The target was a BolA family transcriptional regulator from Bdellovibrionales.

Target sequence: MTIRESLQDKLTRHFAPVHLEIENESHMHATGPRAETHFRLVLVSPAFEGVGRVDRQRRVMALFDEERARGLHALTLRVLTPAEWEAVKDDFEMVSPACRGGSKHDKRK

Starting nanobody, numbered sequentially rather than by an antibody scheme: QLQLVESGGGLVQAGGSMRLSCAASRNIANSLTGWHRQAPGKQRELVAKISSTGTKYADSVKGRFTISRDNTKNTVYLQMNSLKVEDTAVYYCAARDWIYDQTYWGQGTQVTVSS

This is the structural model for those sequences.
């Protein structure tokens, strides 16, 4: 079972997501051609209703000790409730709670 | 960080066709992606969008324009048929990045429809 397949399996079983994206980004980090070291993850589940942003991340990351031992180095996460997802999924200009219209350092990275 | 590069614009006669391309620097298969346009002196407007749930078009282009995407090339396309002088604008590719809750825009490509 690949790391990608293991992430898919665990996230599906533990959170029953209404939307899940898993992308291997290892090629963007000068790793080998078969590397499974860096993933980007969008996870939408009712399991996170009432859960703060830091705790959402902790719950997801707690699943992957085995995958980290197998070479998983980094996950870049966005974890949403279904209501948060419905508010943004089809709109280019939806105001985020944190940053709509403000200065953004992600362009400078 | 997501980069978007448009190509395929130029000059075309009314009634003609043109295909715009937008190459993304990473996988956009599940992203909200689309085309907006801005004519001189007018507000930028949505032309077409595509997401995991489907496509949507501005009323002014329905039946004439088709958005599509090739996920193996990280590219979104806008096929524009039966072009009118009113379609003259700078066309911008946009994609929403769910990780950072941010919309990224290309630099734009000029489409000029002559009578």
């Amino acid at each position: 079972m690949t790391i990608r397949e293991s992430l898919q399996d665990k996230l599906t079983r533990h959170f029953a997501p209404v939307h899940l994206e898993i992308e291997n980004e290892s090629h963007m980090h000068a790793t080998g051609p078969r590397a499974e070291t860096h993933f980007r993850l969008v996870l939408v589940s009712p399991a996170f209703e009432g859960v703060g942003r830091v705790d959402r991340q902790r719950r997801v990351m707690a699943l992957f000790d085995e995958e980290r031992a197998r070479g998983l180095h980094a996950l870049t996460l966005r974890v949403l409730t279904p209501a948060e997802w419905e508010a943004v999924k089809d709109d280019f200009e939806m105001v985020s709670p944190a940053c709509r219209g403000g200065s953004k350092h992600d362009k400078r990275k | 960080q997501l980069q978007l590069v448009e190509s395929g614009g130029g000059l075309v006669q009314a009634g003609g066709s043109m295909r715009l391309s937008c190459a993304a620097s990473r996988n956009i298969a599940n992203s909200l992606t689309g085309w907006h346009r801005q004519a001189p002196g007018k507000q930028r407007e949505l032309v077409a969008k595509i997401s995991s749930t489907g496509t949507k078009y501005a009323d002014s282009v329905k039946g004439r324009f088709t958005i599509s995407r090739d996920n193996t090339k990280n590219t979104v396309y806008l096929q524009m048929n039966s072009l009118k002088v009113e379609d003259t604008a700078v066309y911008y590719c946009a994609a929403r990045d769910w990780i950072y809750d941010q919309t990224y825009w290309g630099q734009g490509t000029q489409v000029t429809v002559s009578s």

All structures and binding effects described here came from computation, and none was measured.

## Mutant 1: positions 30 and 99

With asparagine 30 to phenylalanine in CDR1 and isoleucine 99 to valine in CDR3, the binder was predicted to hold the target about as firmly as before. Phe30 kept the contact with target Glu21 and also reached His19. The shorter Val99 still lay against target Arg40 and Thr76 but gave up Val42, Leu77 and Arg78. The starting design remained the parent, the best design so far and the basis for the next mutant.

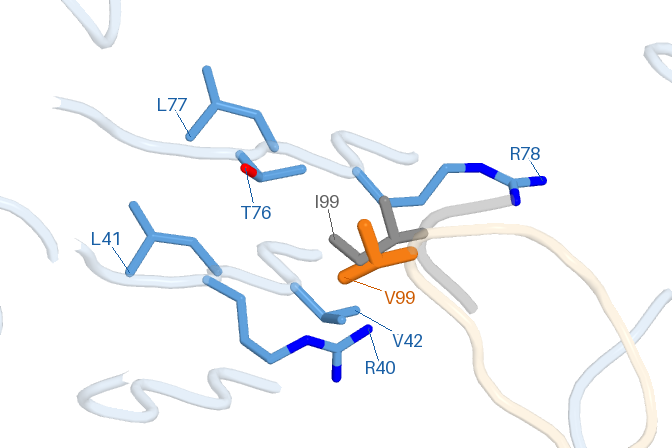
Isoleucine 99 to valine, with the old side chain gray, the new one orange, and target residues including Arg40, Val42 and Thr76 blue. Each close-up shows one of several predicted models, with close polar atoms joined by dashes; the description keeps to bonds found in a majority of the models.

## Mutant 2: position 99

The change was isoleucine 99 to valine alone, and the modelled hold was neither tighter nor looser. Packing again narrowed to target Arg40 and Thr76, which suggested that isoleucine's extra carbon contributed little here. The parent was kept.

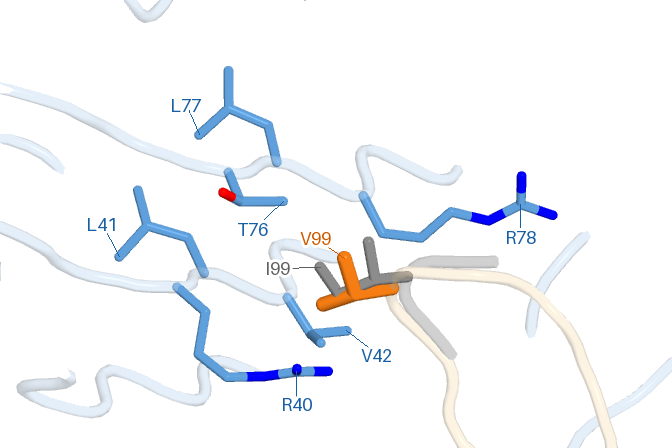
Isoleucine 99 to valine beside target Arg40, Val42, Thr76, Leu77 and Arg78.

## Mutant 3: positions 51 and 99

Serine 51 to arginine in CDR2, together with isoleucine 99 to valine, left predicted affinity essentially unchanged. Arg51 replaced a hydrogen bond to target Asp90 with a salt bridge, but brought its positive charge near target Lys89. Binder Arg96 also lost its hydrogen bond to the backbone of target Phe92, and Val99 packed as before. Gains and losses may have cancelled, and neither substitution was adopted.

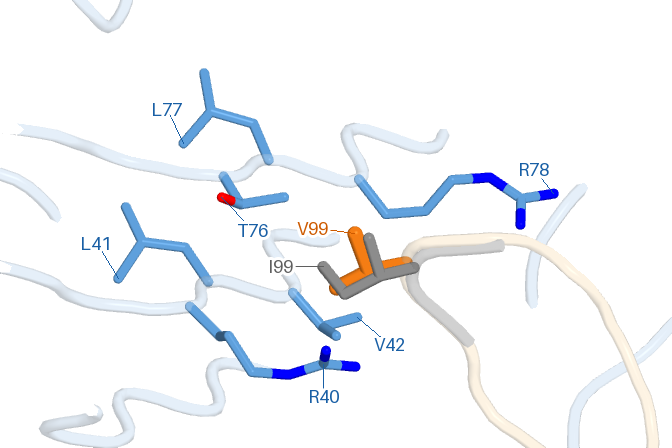
Isoleucine 99 to valine against target Arg40 to Val42 and Thr76 to Arg78.

## Mutant 4: position 27

Asparagine 27 to arginine in CDR1 had no clear effect on computed binding. Asn27 had rested on target Glu23 and made a backbone hydrogen bond to it, whereas arginine only grazed that residue. The opposite charges formed no salt bridge, and the parent stayed.

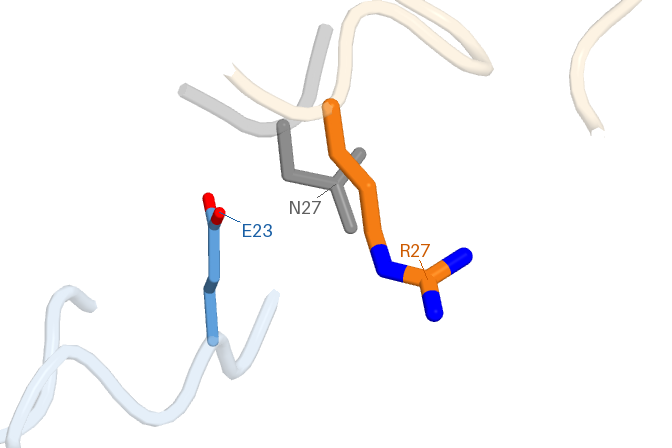
Asparagine 27 to arginine next to target Glu23.

## Mutant 5: positions 30, 98, 99 and 101

The mutant combining asparagine 30 to phenylalanine, tryptophan 98 to isoleucine, isoleucine 99 to valine and aspartate 101 to glutamate was predicted to bind more tightly than the parent. In CDR3, Ile98 kept the hydrophobic contacts with target Val42, Trp85 and Val88 while losing Lys89. Glu101 preserved the salt bridge to target Arg78 and the hydrogen bond to target Ser96, and the longer side chain also bonded to that serine's backbone.

The substitutions at 30 and 99 had been neutral as a pair, which pointed toward 98 or 101 without isolating either. All four were carried forward.

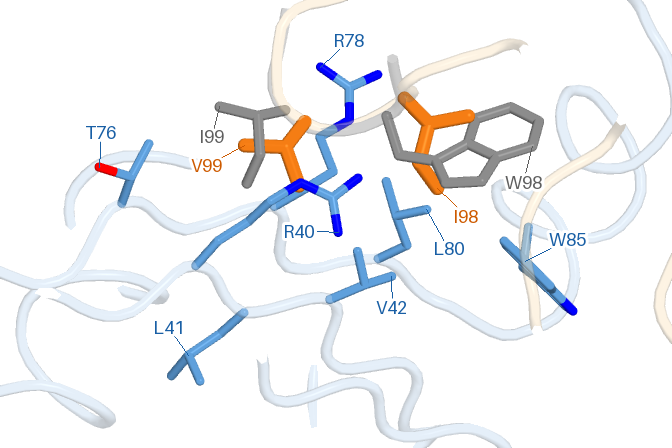
Tryptophan 98 to isoleucine and isoleucine 99 to valine among target Arg40, Val42, Arg78 and Trp85.

## Mutant 6: positions 32 and 97

With leucine 32 to valine and aspartate 97 to serine, the binder was predicted to hold the target far less firmly, and it could not be placed reliably. In the parent, Leu32 of CDR1 had lain against target Asp90, Asp91 and Phe92, while Asp97 of CDR3 had paired with target Arg40. Shortening one and neutralizing the other plausibly removed both supports. The parent was retained.

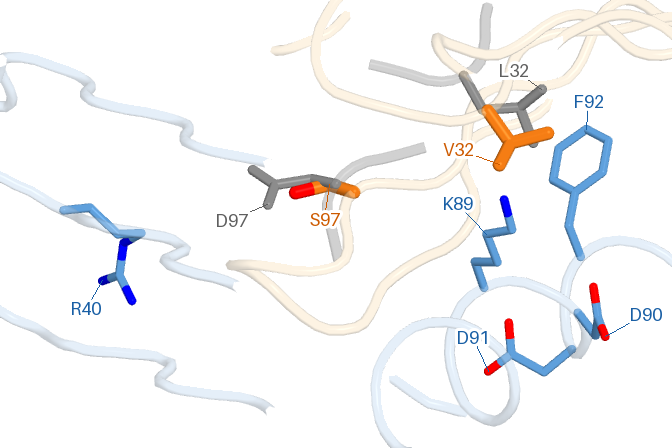
Leucine 32 to valine and aspartate 97 to serine with target Arg40, Asp90, Asp91 and Phe92.

## Mutant 7: position 94

The change was alanine 94 to methionine at the base of CDR3, and the computed hold was looser. Ala94 had been among the binder residues surrounding target Phe92, along with His36, Leu46 and Lys49. Methionine probably crowded the aromatic ring, although no dependable complex emerged to confirm this. Alanine stayed.

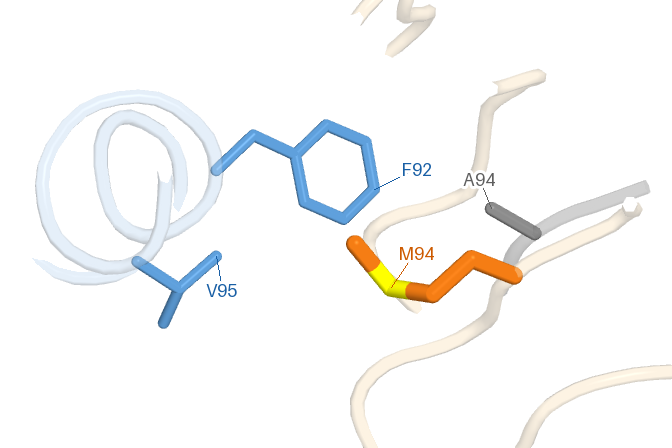
Alanine 94 to methionine near target Phe92 and Val95.

## Mutant 8: positions 26, 100, 101 and 103

Arginine 26 to tyrosine, tyrosine 100 to threonine, glutamate 101 to alanine and threonine 103 to asparagine together lowered predicted affinity sharply and left the binding geometry uncertain. Alanine could not reproduce the salt bridge from binder Glu101 to target Arg78. The contacts of binder Thr103 with target Phe92 and of binder Tyr100 with target Thr76 were also at risk. The damage could not be assigned to any one substitution, and all were dropped.

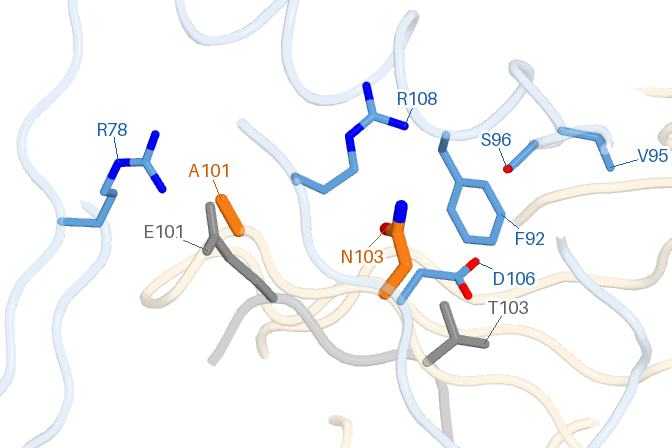
Glutamate 101 to alanine and threonine 103 to asparagine with target Arg78, Phe92 and Ser96.

## Mutant 9: position 102

Glutamine 102 to threonine made no appreciable difference to modelled binding. This CDR3 glutamine had only brushed target Lys109, and threonine found no lasting partner, so there was apparently little to lose. The parent was unchanged.

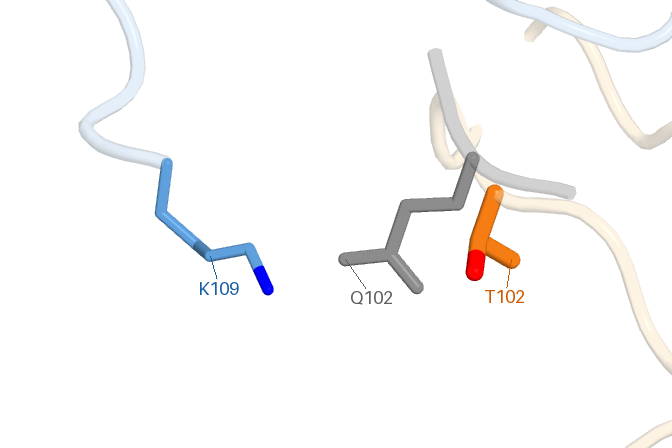
Glutamine 102 to threonine with target Lys109.

## Mutant 10: positions 51 and 98

The mutant carrying serine 51 to arginine and isoleucine 98 to valine was expected to bind more tightly than the parent. Where serine had hydrogen bonded to target Asp90, Arg51 formed a salt bridge, and it also lay along target Lys89 and bonded to its backbone. Binder Thr53 lost its own contact with that lysine. Val98 let go of target Val42 and Val88, kept Trp85, and gained packing and a backbone hydrogen bond with Arg78.

Arg51 had brought no gain in mutant 3, so any benefit from it may have depended on the altered CDR3. Both substitutions entered the parent.

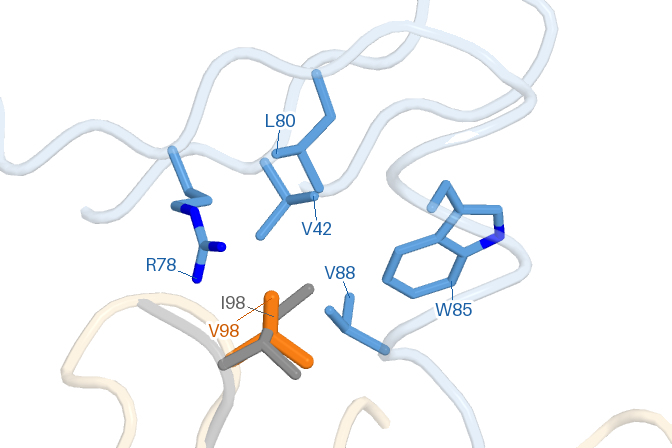
Isoleucine 98 to valine among target Val42, Arg78, Leu80, Trp85 and Val88.

## Mutant 11: positions 94, 95, 98 and 99

With alanine 94 to methionine, alanine 95 to methionine, valine 98 to glutamate and valine 99 to leucine, the binder's predicted grip was far less firm. No trustworthy arrangement of the complex was found. Met94 had already been unfavorable alone, and Glu98 would have put a charge where valine had touched the nonpolar ring of target Trp85. Either could have contributed, and none of the four was kept.

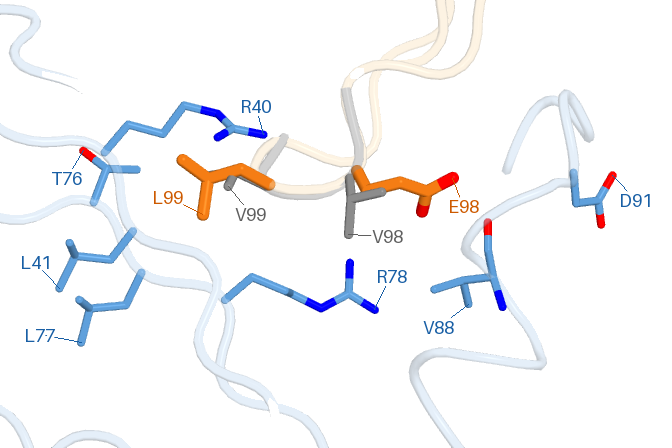
Valine 99 to leucine and valine 98 to glutamate, overlaid on the parent's pose, with target Arg40, Thr76, Arg78 and Val88.

## Mutant 12: position 100

The change was tyrosine 100 to arginine in CDR3, and the predicted hold was far tighter. Tyrosine had hydrogen bonded to target Glu25 and rested on Thr76. Arginine made a salt bridge with Glu25 instead, which apparently outweighed the nearby positive charge of target Arg40.

Elsewhere, binder Arg51 gained a salt bridge to target Glu21, and binder Arg96 gained one to target Glu93. The benefit may therefore have reflected better charge pairing across the interface. This mutant became the parent.

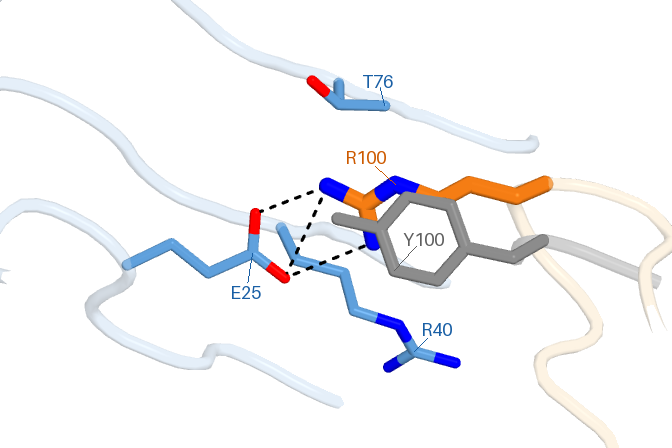
Tyrosine 100 to arginine with target Glu25, Arg40 and Thr76.

## Mutant 13: positions 30 and 98

Phenylalanine 30 to isoleucine with valine 98 to leucine greatly lowered computed affinity. The phenyl ring had covered target Glu21 and Glu23, whereas isoleucine scarcely reached Glu21. Leu98 kept the backbone hydrogen bond to target Arg78 but no longer packed against it.

The binder shifted, and although its Ser31 found new contacts, its Arg51 lost target Glu21 and its Lys49 lost the backbone of target Asp90. Shape seemed to matter even in these hydrophobic exchanges, and the parent stood.

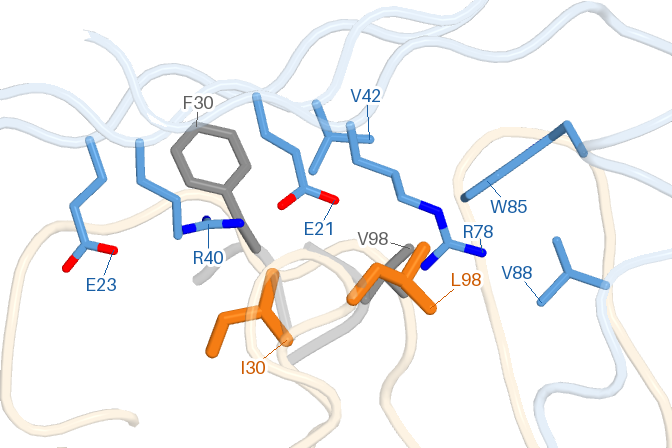
Valine 98 to leucine and phenylalanine 30 to isoleucine with target Glu21, Glu23, Arg78 and Trp85.

## Mutant 14: positions 51 and 100

Serine's replacement at 51 was changed again, arginine 51 to aspartate, alongside arginine 100 to tyrosine, and the pair severely weakened predicted binding. Asp51 paired with target Lys89 but forfeited the salt bridges to Glu21 and Asp90. Tyr100 lost the link to target Glu25, and the binder settled in a different position. Undoing the gain of mutant 12 could explain much of the loss, so the cost of Asp51 itself remained unclear. Both arginines stayed.

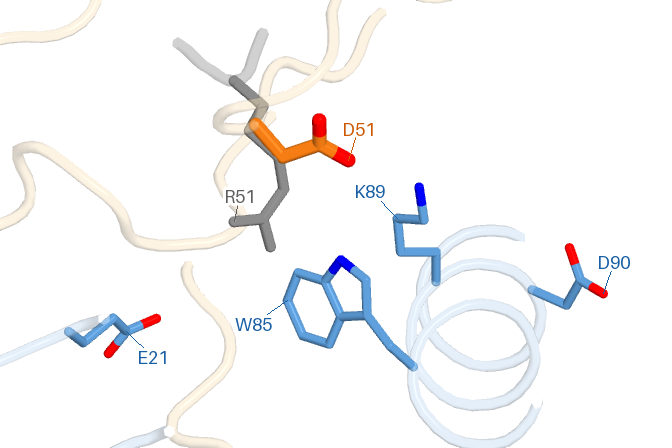
Arginine 51 to aspartate among target Glu21, Trp85, Lys89 and Asp90.

## Mutant 15: positions 99 and 102

The mutant with valine 99 to isoleucine and glutamine 102 to arginine was predicted to bind far more loosely than the parent, with no well-defined placement. The contacts did not explain this. Val99 had touched target Arg40, Thr76 and Leu77, but isoleucine had served equally well in the starting design, and Gln102 had no stable partner. Neither substitution was adopted.

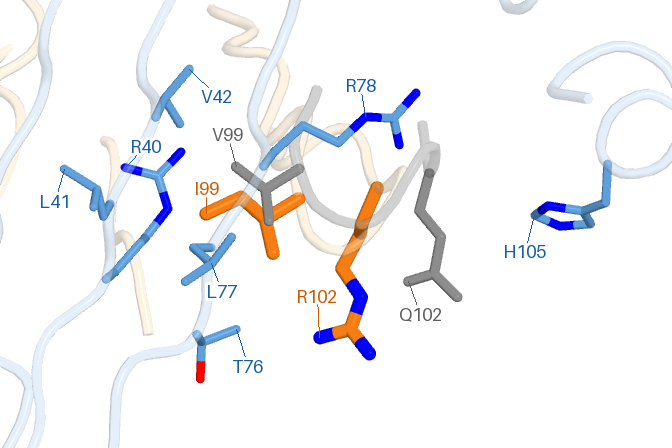
Valine 99 to isoleucine and glutamine 102 to arginine with target Arg40, Thr76, Arg78 and His105.

## Mutant 16: position 100

With arginine 100 to glycine, the binder was modelled as holding the target far less firmly, and its position became uncertain. Glycine had no side chain to pair with target Glu25. Because tyrosine had supported a defined complex without that salt bridge, added flexibility in CDR3 may also have hurt. Arg100 was retained.

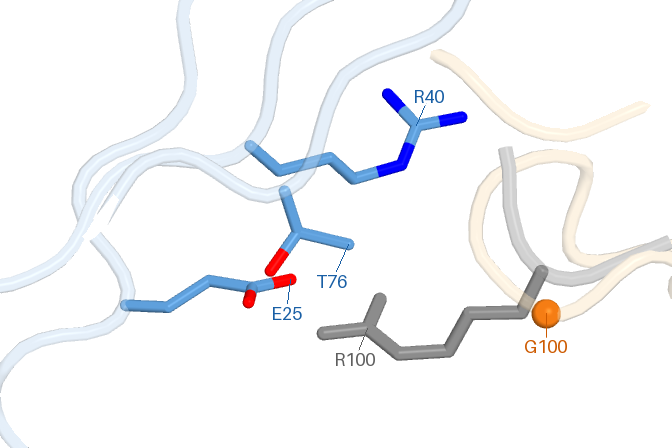
Arginine 100 to glycine, overlaid on the parent's pose, with target Glu25, Arg40 and Thr76.

## Mutant 17: position 96

The change was arginine 96 to lysine in CDR3, and the computed hold was much looser. Lysine still touched target Phe92 but lost the salt bridge to Glu93, bonding instead to the backbones of target Lys89 and Asp91. The binder moved, and its Arg51 parted from target Glu21 and Lys89, although its Lys49 gained a salt bridge to target Asp90. Positive charge alone seemed insufficient without arginine's reach and broad guanidinium group. The parent was kept.

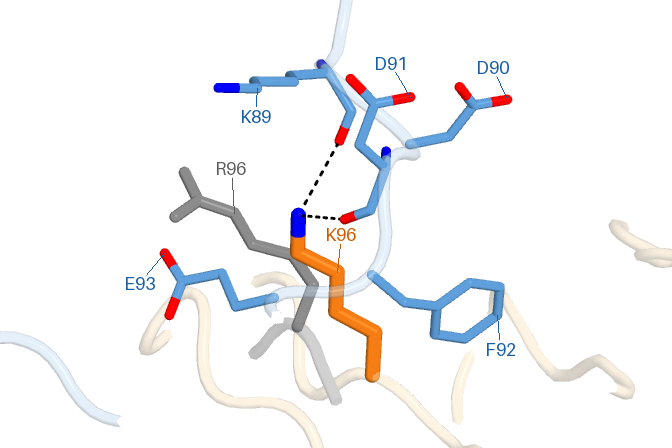
Arginine 96 to lysine beside target residues Lys89 to Glu93.

## Mutant 18: positions 32, 97, 99 and 102

Leucine 32 to serine, aspartate 97 to glutamine, valine 99 to glutamate and glutamine 102 to serine lowered predicted affinity steeply, and no reliable complex was obtained. Polar side chains replaced the leucine against target Phe92 and the valine against target Thr76 and Leu77, while Gln97 lacked the charge that had paired with target Arg40. These likely costs could not be separated, and the mutant was discarded.

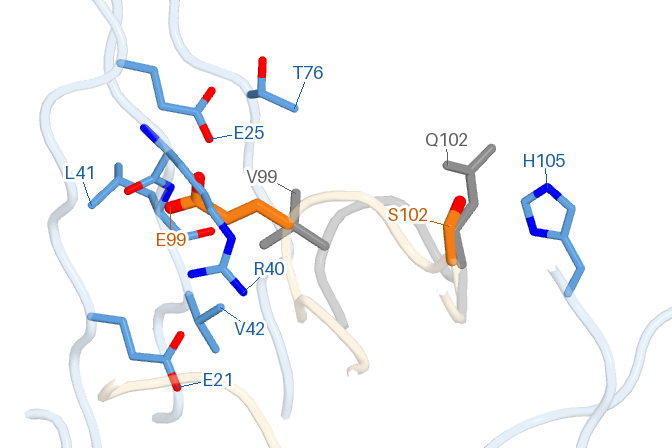
Valine 99 to glutamate and glutamine 102 to serine, overlaid on the parent's pose, with target Glu25, Arg40, Thr76 and His105.

## The resulting design

Mutant 12 was the best overall, with a confidently modelled interface and far stronger predicted binding than the start. Its net substitutions were asparagine 30 to phenylalanine, serine 51 to arginine, tryptophan 98 to valine, isoleucine 99 to valine, tyrosine 100 to arginine and aspartate 101 to glutamate.

Final sequence: QLQLVESGGGLVQAGGSMRLSCAASRNIAFSLTGWHRQAPGKQRELVAKIRSTGTKYADSVKGRFTISRDNTKNTVYLQMNSLKVEDTAVYYCAARDVVREQTYWGQGTQVTVSS

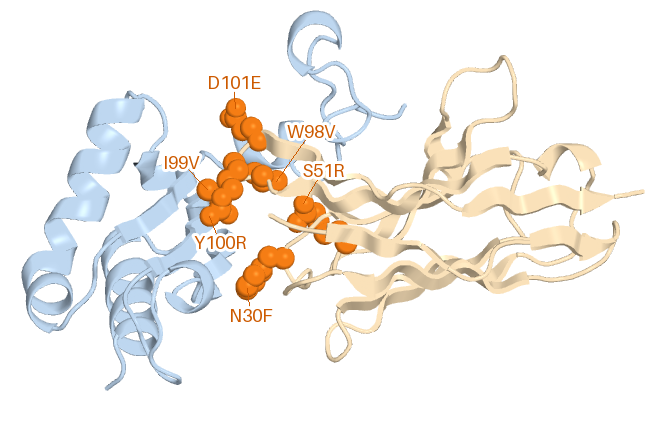
The whole final complex, with the target pale blue, the binder pale orange and the side chains that differ from the start as orange spheres.

## What the predictions favored

The predictions favored a binder that enclosed target Phe92 with Leu32, His36, Leu46, Lys49 and a small Ala94. Beyond that pocket they favored matched charges. Binder arginines at 51, 96 and 100 met target Glu21 and Asp90, Glu93, and Glu25, respectively, while acidic side chains at 97 and 101 met target Arg40 and Arg78. Single substitutions gave the firmest support to Ala94, Arg96 and Arg100. An aromatic ring at 30 and compact hydrophobic residues at 98 and 99 also suited the models, although that evidence came mostly from combined changes.

The clearest things to avoid were bulk at binder position 94, lysine at 96 and glycine at 100. Combinations that shortened Leu32, removed the acid at 97 or 101, or put glutamate at 98 or 99 were also strongly disfavored.